# Shaping a minibinder for a helix-turn-helix regulator

A glycine sits in a loop of this target, its backbone open to hydrogen bonds from a partner. Nearby lie a patch of helical leucines and several charged side chains. The target is a helix-turn-helix transcriptional regulator from Synechococcales, possibly a single domain of it, and the binder is a 90-residue minibinder.

Target sequence: MPSLLPSLVTSPTELVSTAERVSPAEQRVLEHLRQGLSNKAIAAVLVLSHRTVESHVSSLLAKTGCGNRSQLLLWALGER

Starting binder: PNSEEEMREMIEEFLELLENFAEFLLQEGRSERAERALFNLIRNEIDDIREEFGNLEIFDEVEDIMERLERGEDDESVARALLRVVRANR

A model of the two together, with the target as the first chain:
């Protein structure tokens, strides 16, 4: 048995799956966060409750690995 | 009361935002777009907390420091001032 060519086990799926899992609602939140809107302002623009926006931000933090909203803003702008 | 706890949580998140912005200002080659967005976020958070809970002295201090940045004071001086506000309010 050859040992070290398990070949194409390494897949780019991790990168793609993180980006693909951002829902349309979460993407709308990101678009406004990129402009510097607060959660309250995002809720008003999207006609959502503050709690719903907080839930979307929490989901985005988990999906992106960011620790807080300012890191998420930087991530959304390609700054990390 | 219950709203006091909510205000405390919002203030803590605001302090984290200030800290991240200060650290961002110290980076070389940073994006003007990202700097503007973080600046806007800070001002919007101040406005939101003021509207809900009233003014706090920390907001006046932060706004003064942010005005120094807009007038062209060096980033290190502004960043250090922001970090001192953060430490004083923890």
């Amino acid at each position: 048995m050859p040992s070290l060519l398990p070949s194409l086990v390494t897949s780019p799926t991790e990168l793609v799956s993180t980006a693909e899992r951002v829902s349309p609602a979460e993407q709308r939140v990101l678009e406004h966060l990129r402009q510097g809107l607060s959660n309250k302002a995002i809720a008003a623009v999207l006609v959502l409750s503050h709690r719903t926006v907080e839930s979307h931000v929490s989901s985005l933090l988990a999906k992106t690995g960011c620790g807080n909203r300012s890191q998420l803003l930087l991530w959304a702008l390609g700054e990390r | 009361p219950n709203s006091e706890e909510e205000m405390r949580e919002m203030i803590e998140e605001f302090l984290e935002l200030l800290e991240n912005f200060a650290e961002f200002l110290l980076q070389e080659g940073r994006s003007e777009r990202a700097e503007r967005a973080l600046f806007n976020l800070i001002r919007n958070e101040i406005d939101d907390i003021r509207e809900e809970f009233g003014n706090l002295e920390i907001f006046d201090e932060v706004e003064d420091i942010m005005e120094r940045l807009e007038r062209g004071e060096d980033d290190e001086s502004v960043a250090r001032a922001l970090l001192r506000v953060v430490r004083a309010n923890r």

None of these binders has been made or tested; all structures and binding effects are computed.

The binder's second helix runs across the target's G36 loop and L73, while its first helix reaches the target's N68, S70 and L74. Every swap is in the binder, and each mutant is compared with the baseline, the best design so far.

## N40E + N44L

Does N40E + N44L gain or lose affinity against the baseline?

Result: It is predicted to lose a great deal.

Binder N44 hydrogen-bonds to the backbone of target G36, which a leucine side chain cannot do. Binder N40 only grazes target Q35 and G36. The mutant has no reliable pose, so the missing bond is just a plausible cause.

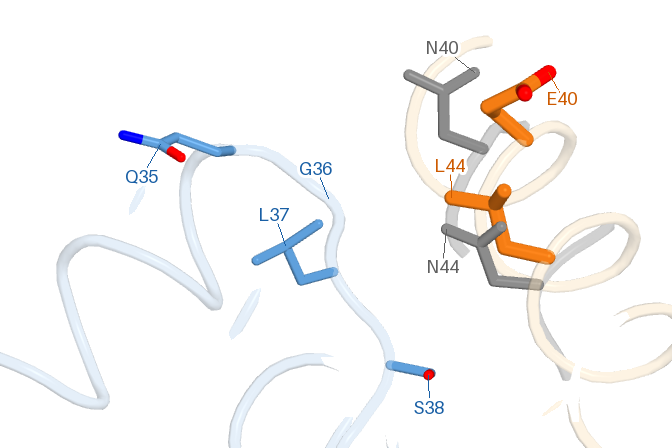
N44L and N40E near target Q35, G36, L37 and S38, with old side chains gray, new ones orange and target residues blue. Only one of the repeated predictions is pictured each time, with dashes for its possible hydrogen bonds; the text goes by what most predictions agree on, which may be fewer bonds.

## E16D + N20A

With E16D + N20A, does the binder hold on any differently?

Result: Yes, its predicted hold weakens.

In the first helix, binder N20 hydrogen-bonds to target N68 and S70, whereas alanine merely brushes them. Binder D16 now rests against target N68, and binder L17 gains packing on target R69 and S70 and a backbone bond to S70. These gains apparently fall short.

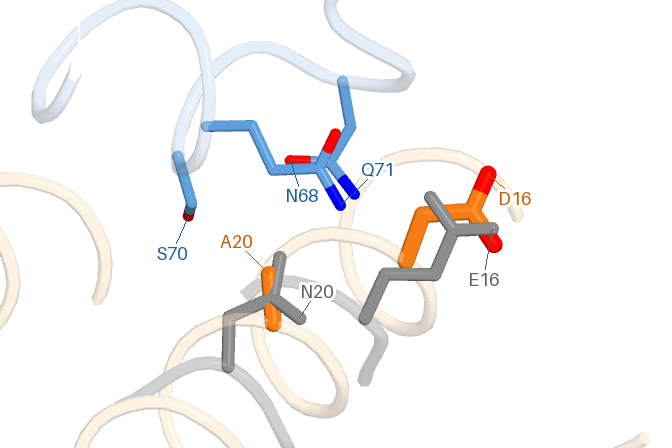
N20A and E16D beside target N68, S70 and Q71.

## E16T + A34Y

Does E16T + A34Y damage binding?

Result: It does; predicted binding suffers badly.

Binder E16 hardly reaches target N68, but binder A34, in the second helix, sits against target E79. A tyrosine ring may be too large there, though no dependable pose emerges to show it.

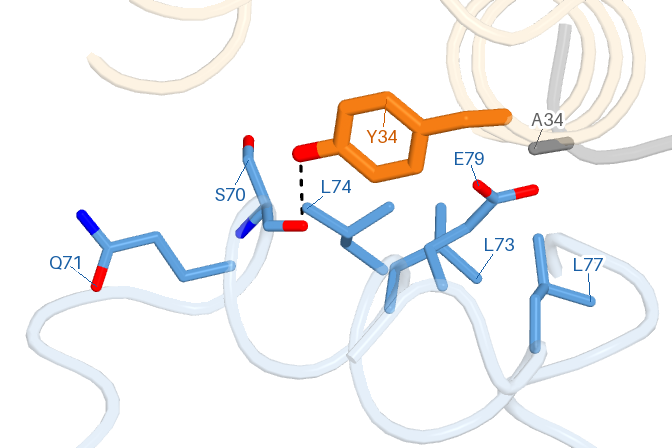
A34Y with target L73, L74, L77 and E79.

## L41Y + D48T

Can you tell whether L41Y + D48T gains or loses affinity?

Result: Computed affinity drops sharply.

Binder L41 nestles against target G36 and L73, and its backbone bonds to that of G36. Binder D48 hydrogen-bonds to target S38 and lies against target K40. Added bulk at 41 or lost charge at 48 could explain why the mutant finds no convincing placement.

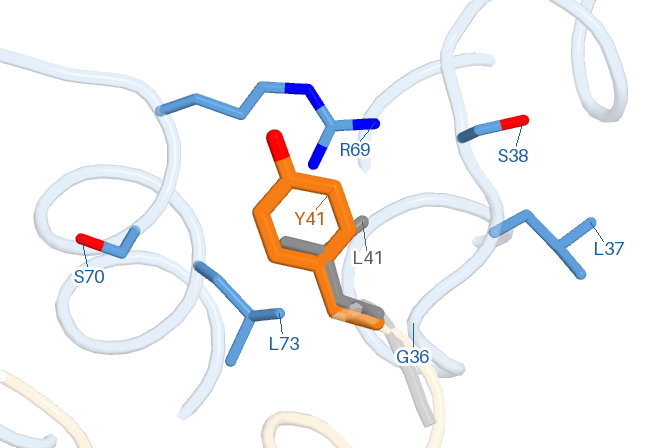
L41Y near target G36, R69 and L73.

## A34Y + E45Q

If we bring in A34Y + E45Q, does the hold change?

Result: Yes, the modelled hold is far weaker.

Tyrosine again replaces the small alanine facing target E79. Neutral glutamine also cannot keep the salt bridge between binder E45 and target R69. The binding mode becomes uncertain, and either swap could be responsible.

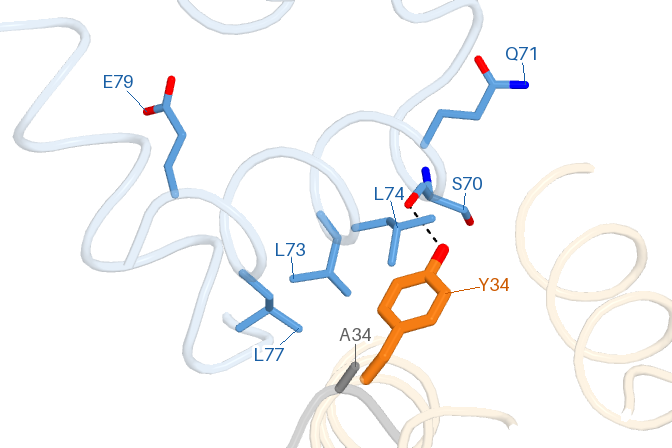
A34Y beside target L74, L77 and E79.

## S31H + R33V

Is S31H + R33V harmful to binding?

Result: It is; predicted binding declines.

Binder S31, in the loop between the first two helices, hydrogen-bonds to target E79; histidine makes no lasting contact. Valine removes the like-charge pairing of binder R33 with target R34, but gives up most of the packing on target L77. A new bond from binder N40 to target Q35's backbone seems not to compensate.

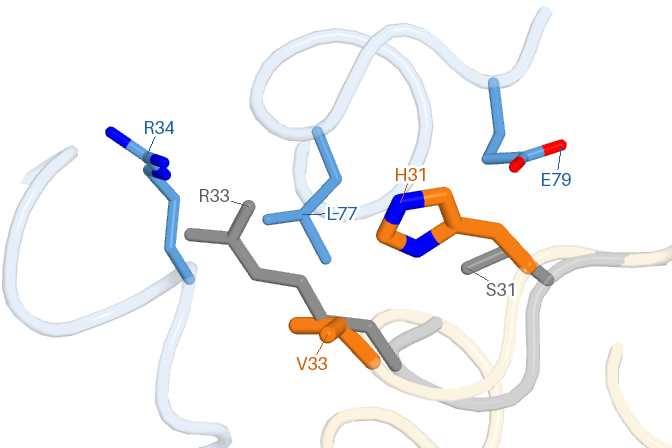
R33V and S31H with target R34, L77 and E79.

## E16Q + L38K

Which way does affinity move with E16Q + L38K?

Result: It is expected to fall steeply.

Binder L38 lies against target S70, L73 and L74. Lysine brings a charge to this largely greasy patch, a likelier problem than the swap at peripheral position 16. No trustworthy pose is available to check.

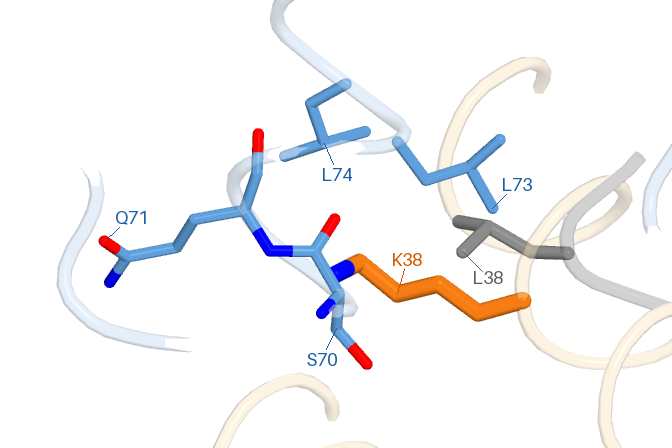
L38K facing target S70, L73 and L74.

## A34V + N40S

Does A34V + N40S alter the binder's grip?

Result: Yes, the predicted grip loosens greatly.

Even valine may crowd the spot where binder A34 meets target E79, and its branching suits helices less well. Serine shortens binder N40's reach toward target Q35. The complex is too uncertain to separate these effects.

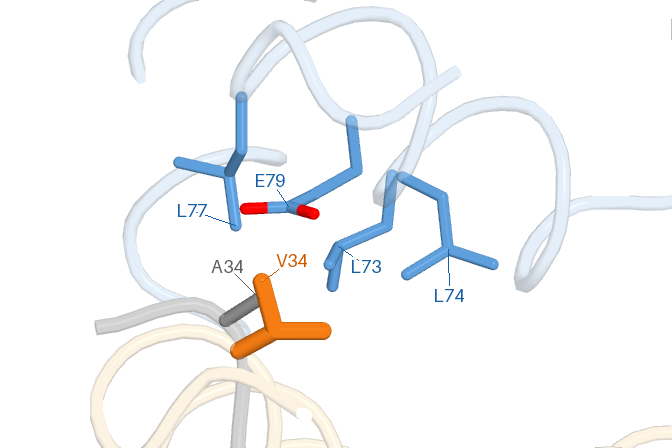
A34V near target L73, L74, L77 and E79.

## E16Q + L41I

Would you expect E16Q + L41I to hurt binding?

Result: It does, severely, in the prediction.

Position 16 only skims target N68. At 41, isoleucine matches leucine's size but branches closer to the backbone, which might disturb the fit against target G36 and L73. The mutant settles into no clear pose.

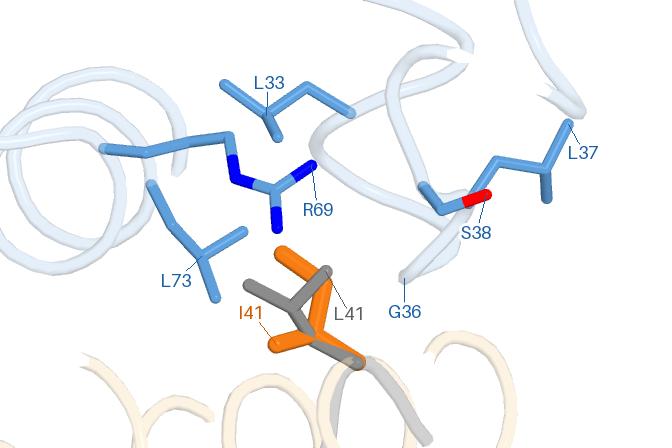
L41I with target G36, L37, R69 and L73.

## N44E + D48Y

Is affinity gained or lost with N44E + D48Y?

Result: Much of the predicted affinity is lost.

Glutamate lacks the hydrogen-bond donor that binder N44 can offer target G36's backbone. Tyrosine replaces binder D48's compact acid beside target S38 and K40. Both changes may upset this polar stretch, and no credible pose remains.

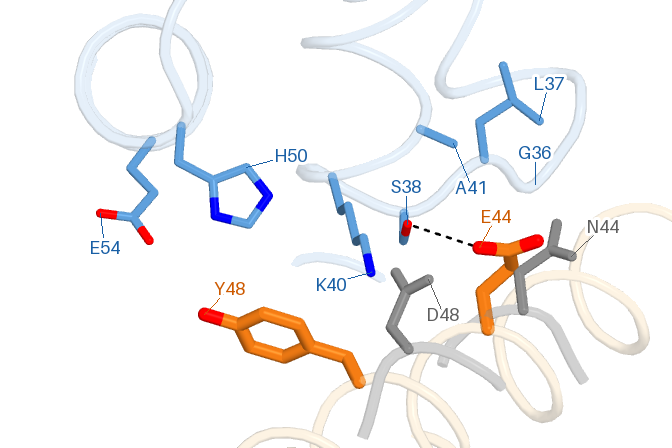
D48Y and N44E near target G36, S38 and K40.

## R33S + A37H

Swap in R33S + A37H: does the binder hold differently?

Result: Yes, its computed hold is much poorer.

Serine is probably too short to cover target L77 as binder R33 does. Histidine puts a ring where binder A37 fits against target L73. A gap and a clash are both possible, but the mutant cannot be placed with confidence.

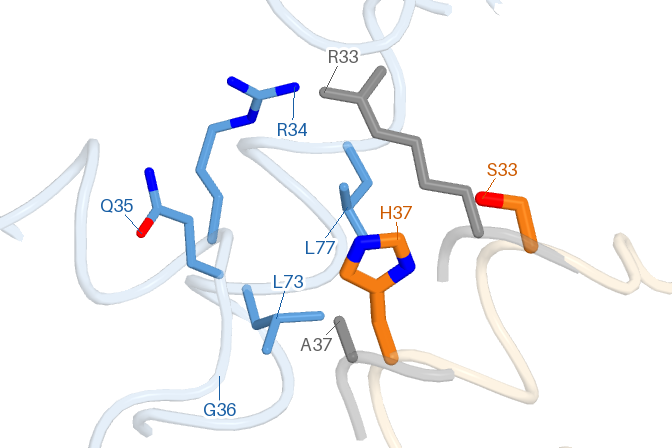
A37H and R33S with target R34, G36, L73 and L77.

## A34K + L41V

Does binding suffer with A34K + L41V?

Result: It does; modelled binding is far worse.

Lysine at 34 could in principle pair with target E79, but is much longer than alanine. Valine at 41 offers less surface to target G36 and L73. With the pose unresolved, there is no evidence of a new salt bridge.

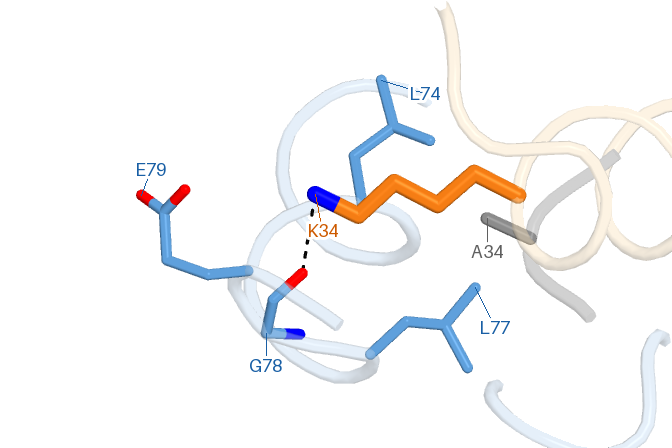
A34K beside target L74, L77 and E79.

## E16D + I46T

Does E16D + I46T gain or lose affinity?

Result: It is predicted to gain affinity.

The shorter acid at 16 brushes target S70 as well as N68. Position 46, in the second helix, has no lasting target contact as isoleucine or threonine. These contacts do not explain the gain, and neither swap can be credited alone. Both enter the baseline.

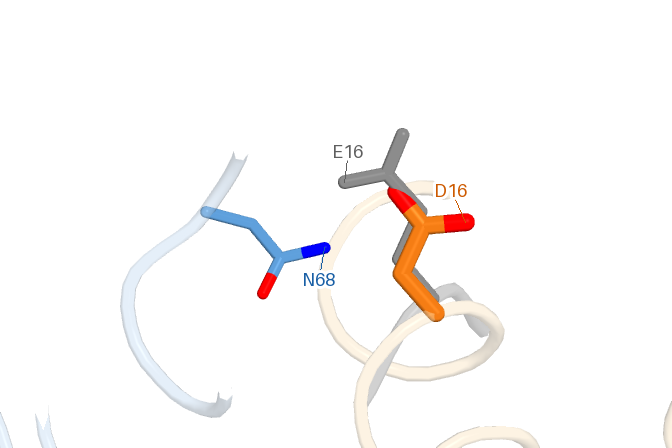
E16D next to target N68.

## R33Y + D48T

With R33Y + D48T added, is the hold any different?

Result: Yes, it is predicted to be far weaker.

Tyrosine still covers target L77 and avoids placing a positive charge near target R34. Threonine, however, loses binder D48's hydrogen bond to target S38 and scarcely reaches target K40. That makes position 48 the likelier culprit.

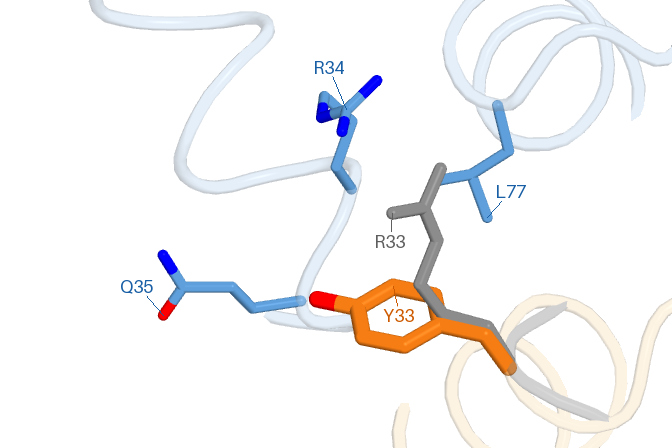
R33Y with target R34, Q35 and L77.

## L17F + A34V

Does L17F + A34V impair binding?

Result: It does; expected binding drops heavily.

Binder L17 only grazes target S70, and phenylalanine adds bulk there. Valine again enlarges position 34 against target E79. Crowding at either site is possible, though no firm pose confirms it.

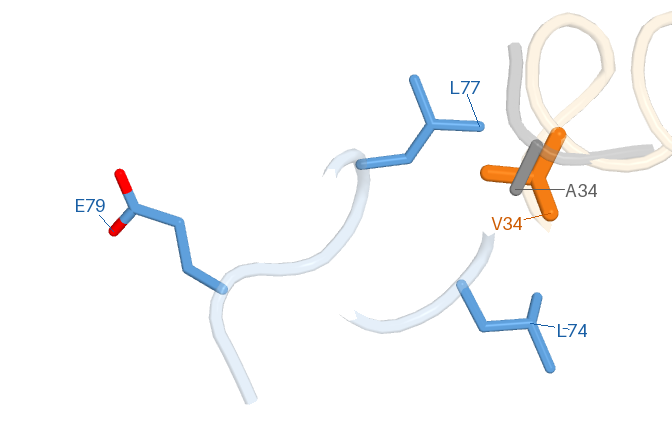
A34V facing target L74, L77 and E79.

## F24L + D48R

What happens to affinity with F24L + D48R, gain or loss?

Result: A large loss is predicted.

Binder F24, in the first helix, covers target L74, and leucine offers less surface. Arginine reverses the charge at 48, where it may repel target K40. The mutant has no well-defined position on the target.

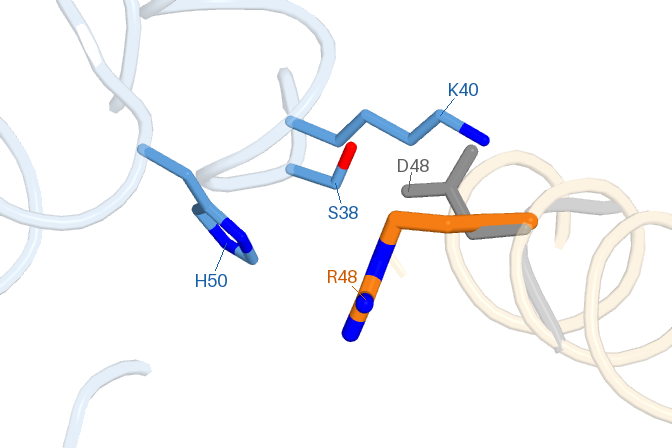
D48R, laid onto the baseline's pose, near target S38, K40 and H50.

## A37E + L41T

Does the binder grip differently with A37E + L41T?

Result: Yes, the modelled grip is much weaker.

Binder A37 and L41 both lie against target L73. An acid and a small polar residue probably suit that hydrophobic partner poorly, and the predicted pose is unreliable.

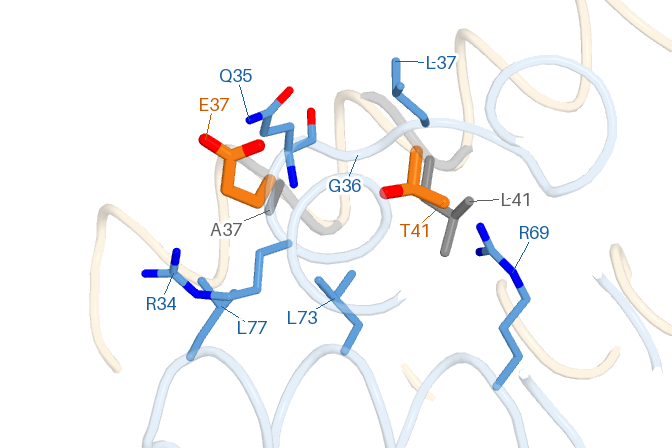
L41T and A37E around target G36, R69 and L73.

## L17A + N20A

Is binding damaged by L17A + N20A?

Result: It isn't; predicted binding improves.

Binder N20's hydrogen bonds to target N68 and S70 disappear, and binder L38 stops packing on S70. In exchange, binder A17 makes a backbone hydrogen bond to target S70, and binder D16 settles against target N68.

Smaller side chains may let the first helix seat better. Yet the earlier N20A mutant, carrying L17 and I46, forms similar contacts and fares worse, so context seems to matter. Both swaps join the baseline.

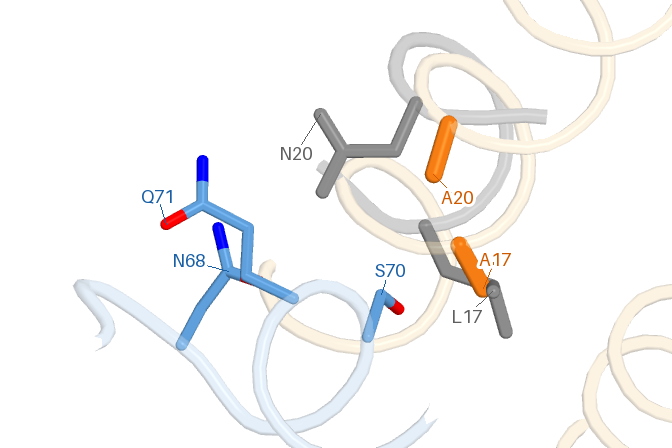
N20A and L17A beside target N68, S70 and Q71.

## F21L + A37S

Does F21L + A37S raise or lower affinity?

Result: Neither; predicted affinity stays about the same.

Position 21 has no lasting target contact either way. Serine at 37 keeps the packing on target L73 and adds a hydrogen bond to target R34's backbone. A small polar residue appears tolerated, but the baseline stays unchanged.

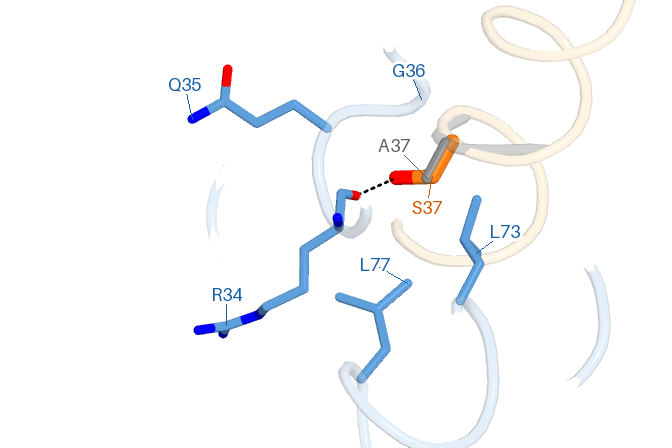
A37S with target R34, G36 and L73.

## The best design

The best design carries E16D + L17A + N20A + I46T. It is predicted to bind far better than the start, with a confidently modelled interface.

Final binder: PNSEEEMREMIEEFLDALEAFAEFLLQEGRSERAERALFNLIRNETDDIREEFGNLEIFDEVEDIMERLERGEDDESVARALLRVVRANR

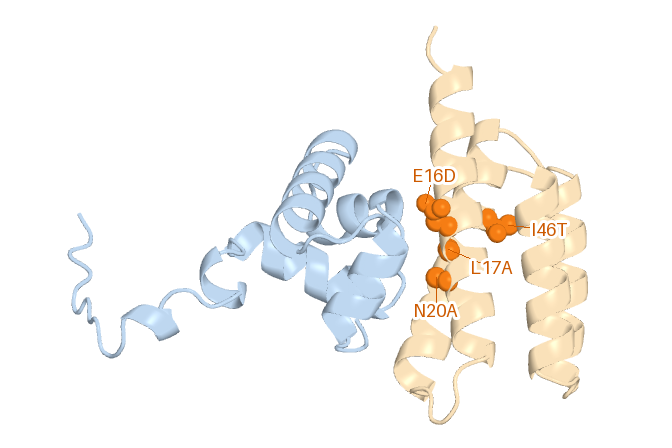
The final complex, with the target pale blue, the binder pale orange and side chains that differ from the start as orange spheres.

## What this target wants

Because swaps come in pairs, preferences at single positions are inferences.

The predictions favor a hydrophobic center: binder F24 on target L74, binder L38 on target L73 and L74, and binder L41 on target G36 and L73. Every tested replacement at 41, even isoleucine, belongs to a much poorer mutant. Small residues are favored alongside, with alanine at 34 and alanine or serine at 37. Position 33 appears to need enough length to cover target L77.

They also favor keeping the polar partners. Binder N40 and N44 bond to the backbones of target Q35 and G36, and binder L41's backbone also bonds to G36. Binder E45 pairs with target R69, binder D48 with target S38, and binder E51 with target K40.

Near target N68 and S70, the favored combination is short side chains, binder D16, A17 and A20, in a design that also carries T46. The predictions argue against bulk at 34 or 37, charge against the target's leucines, and giving up the amide at 44 or the acid at 48.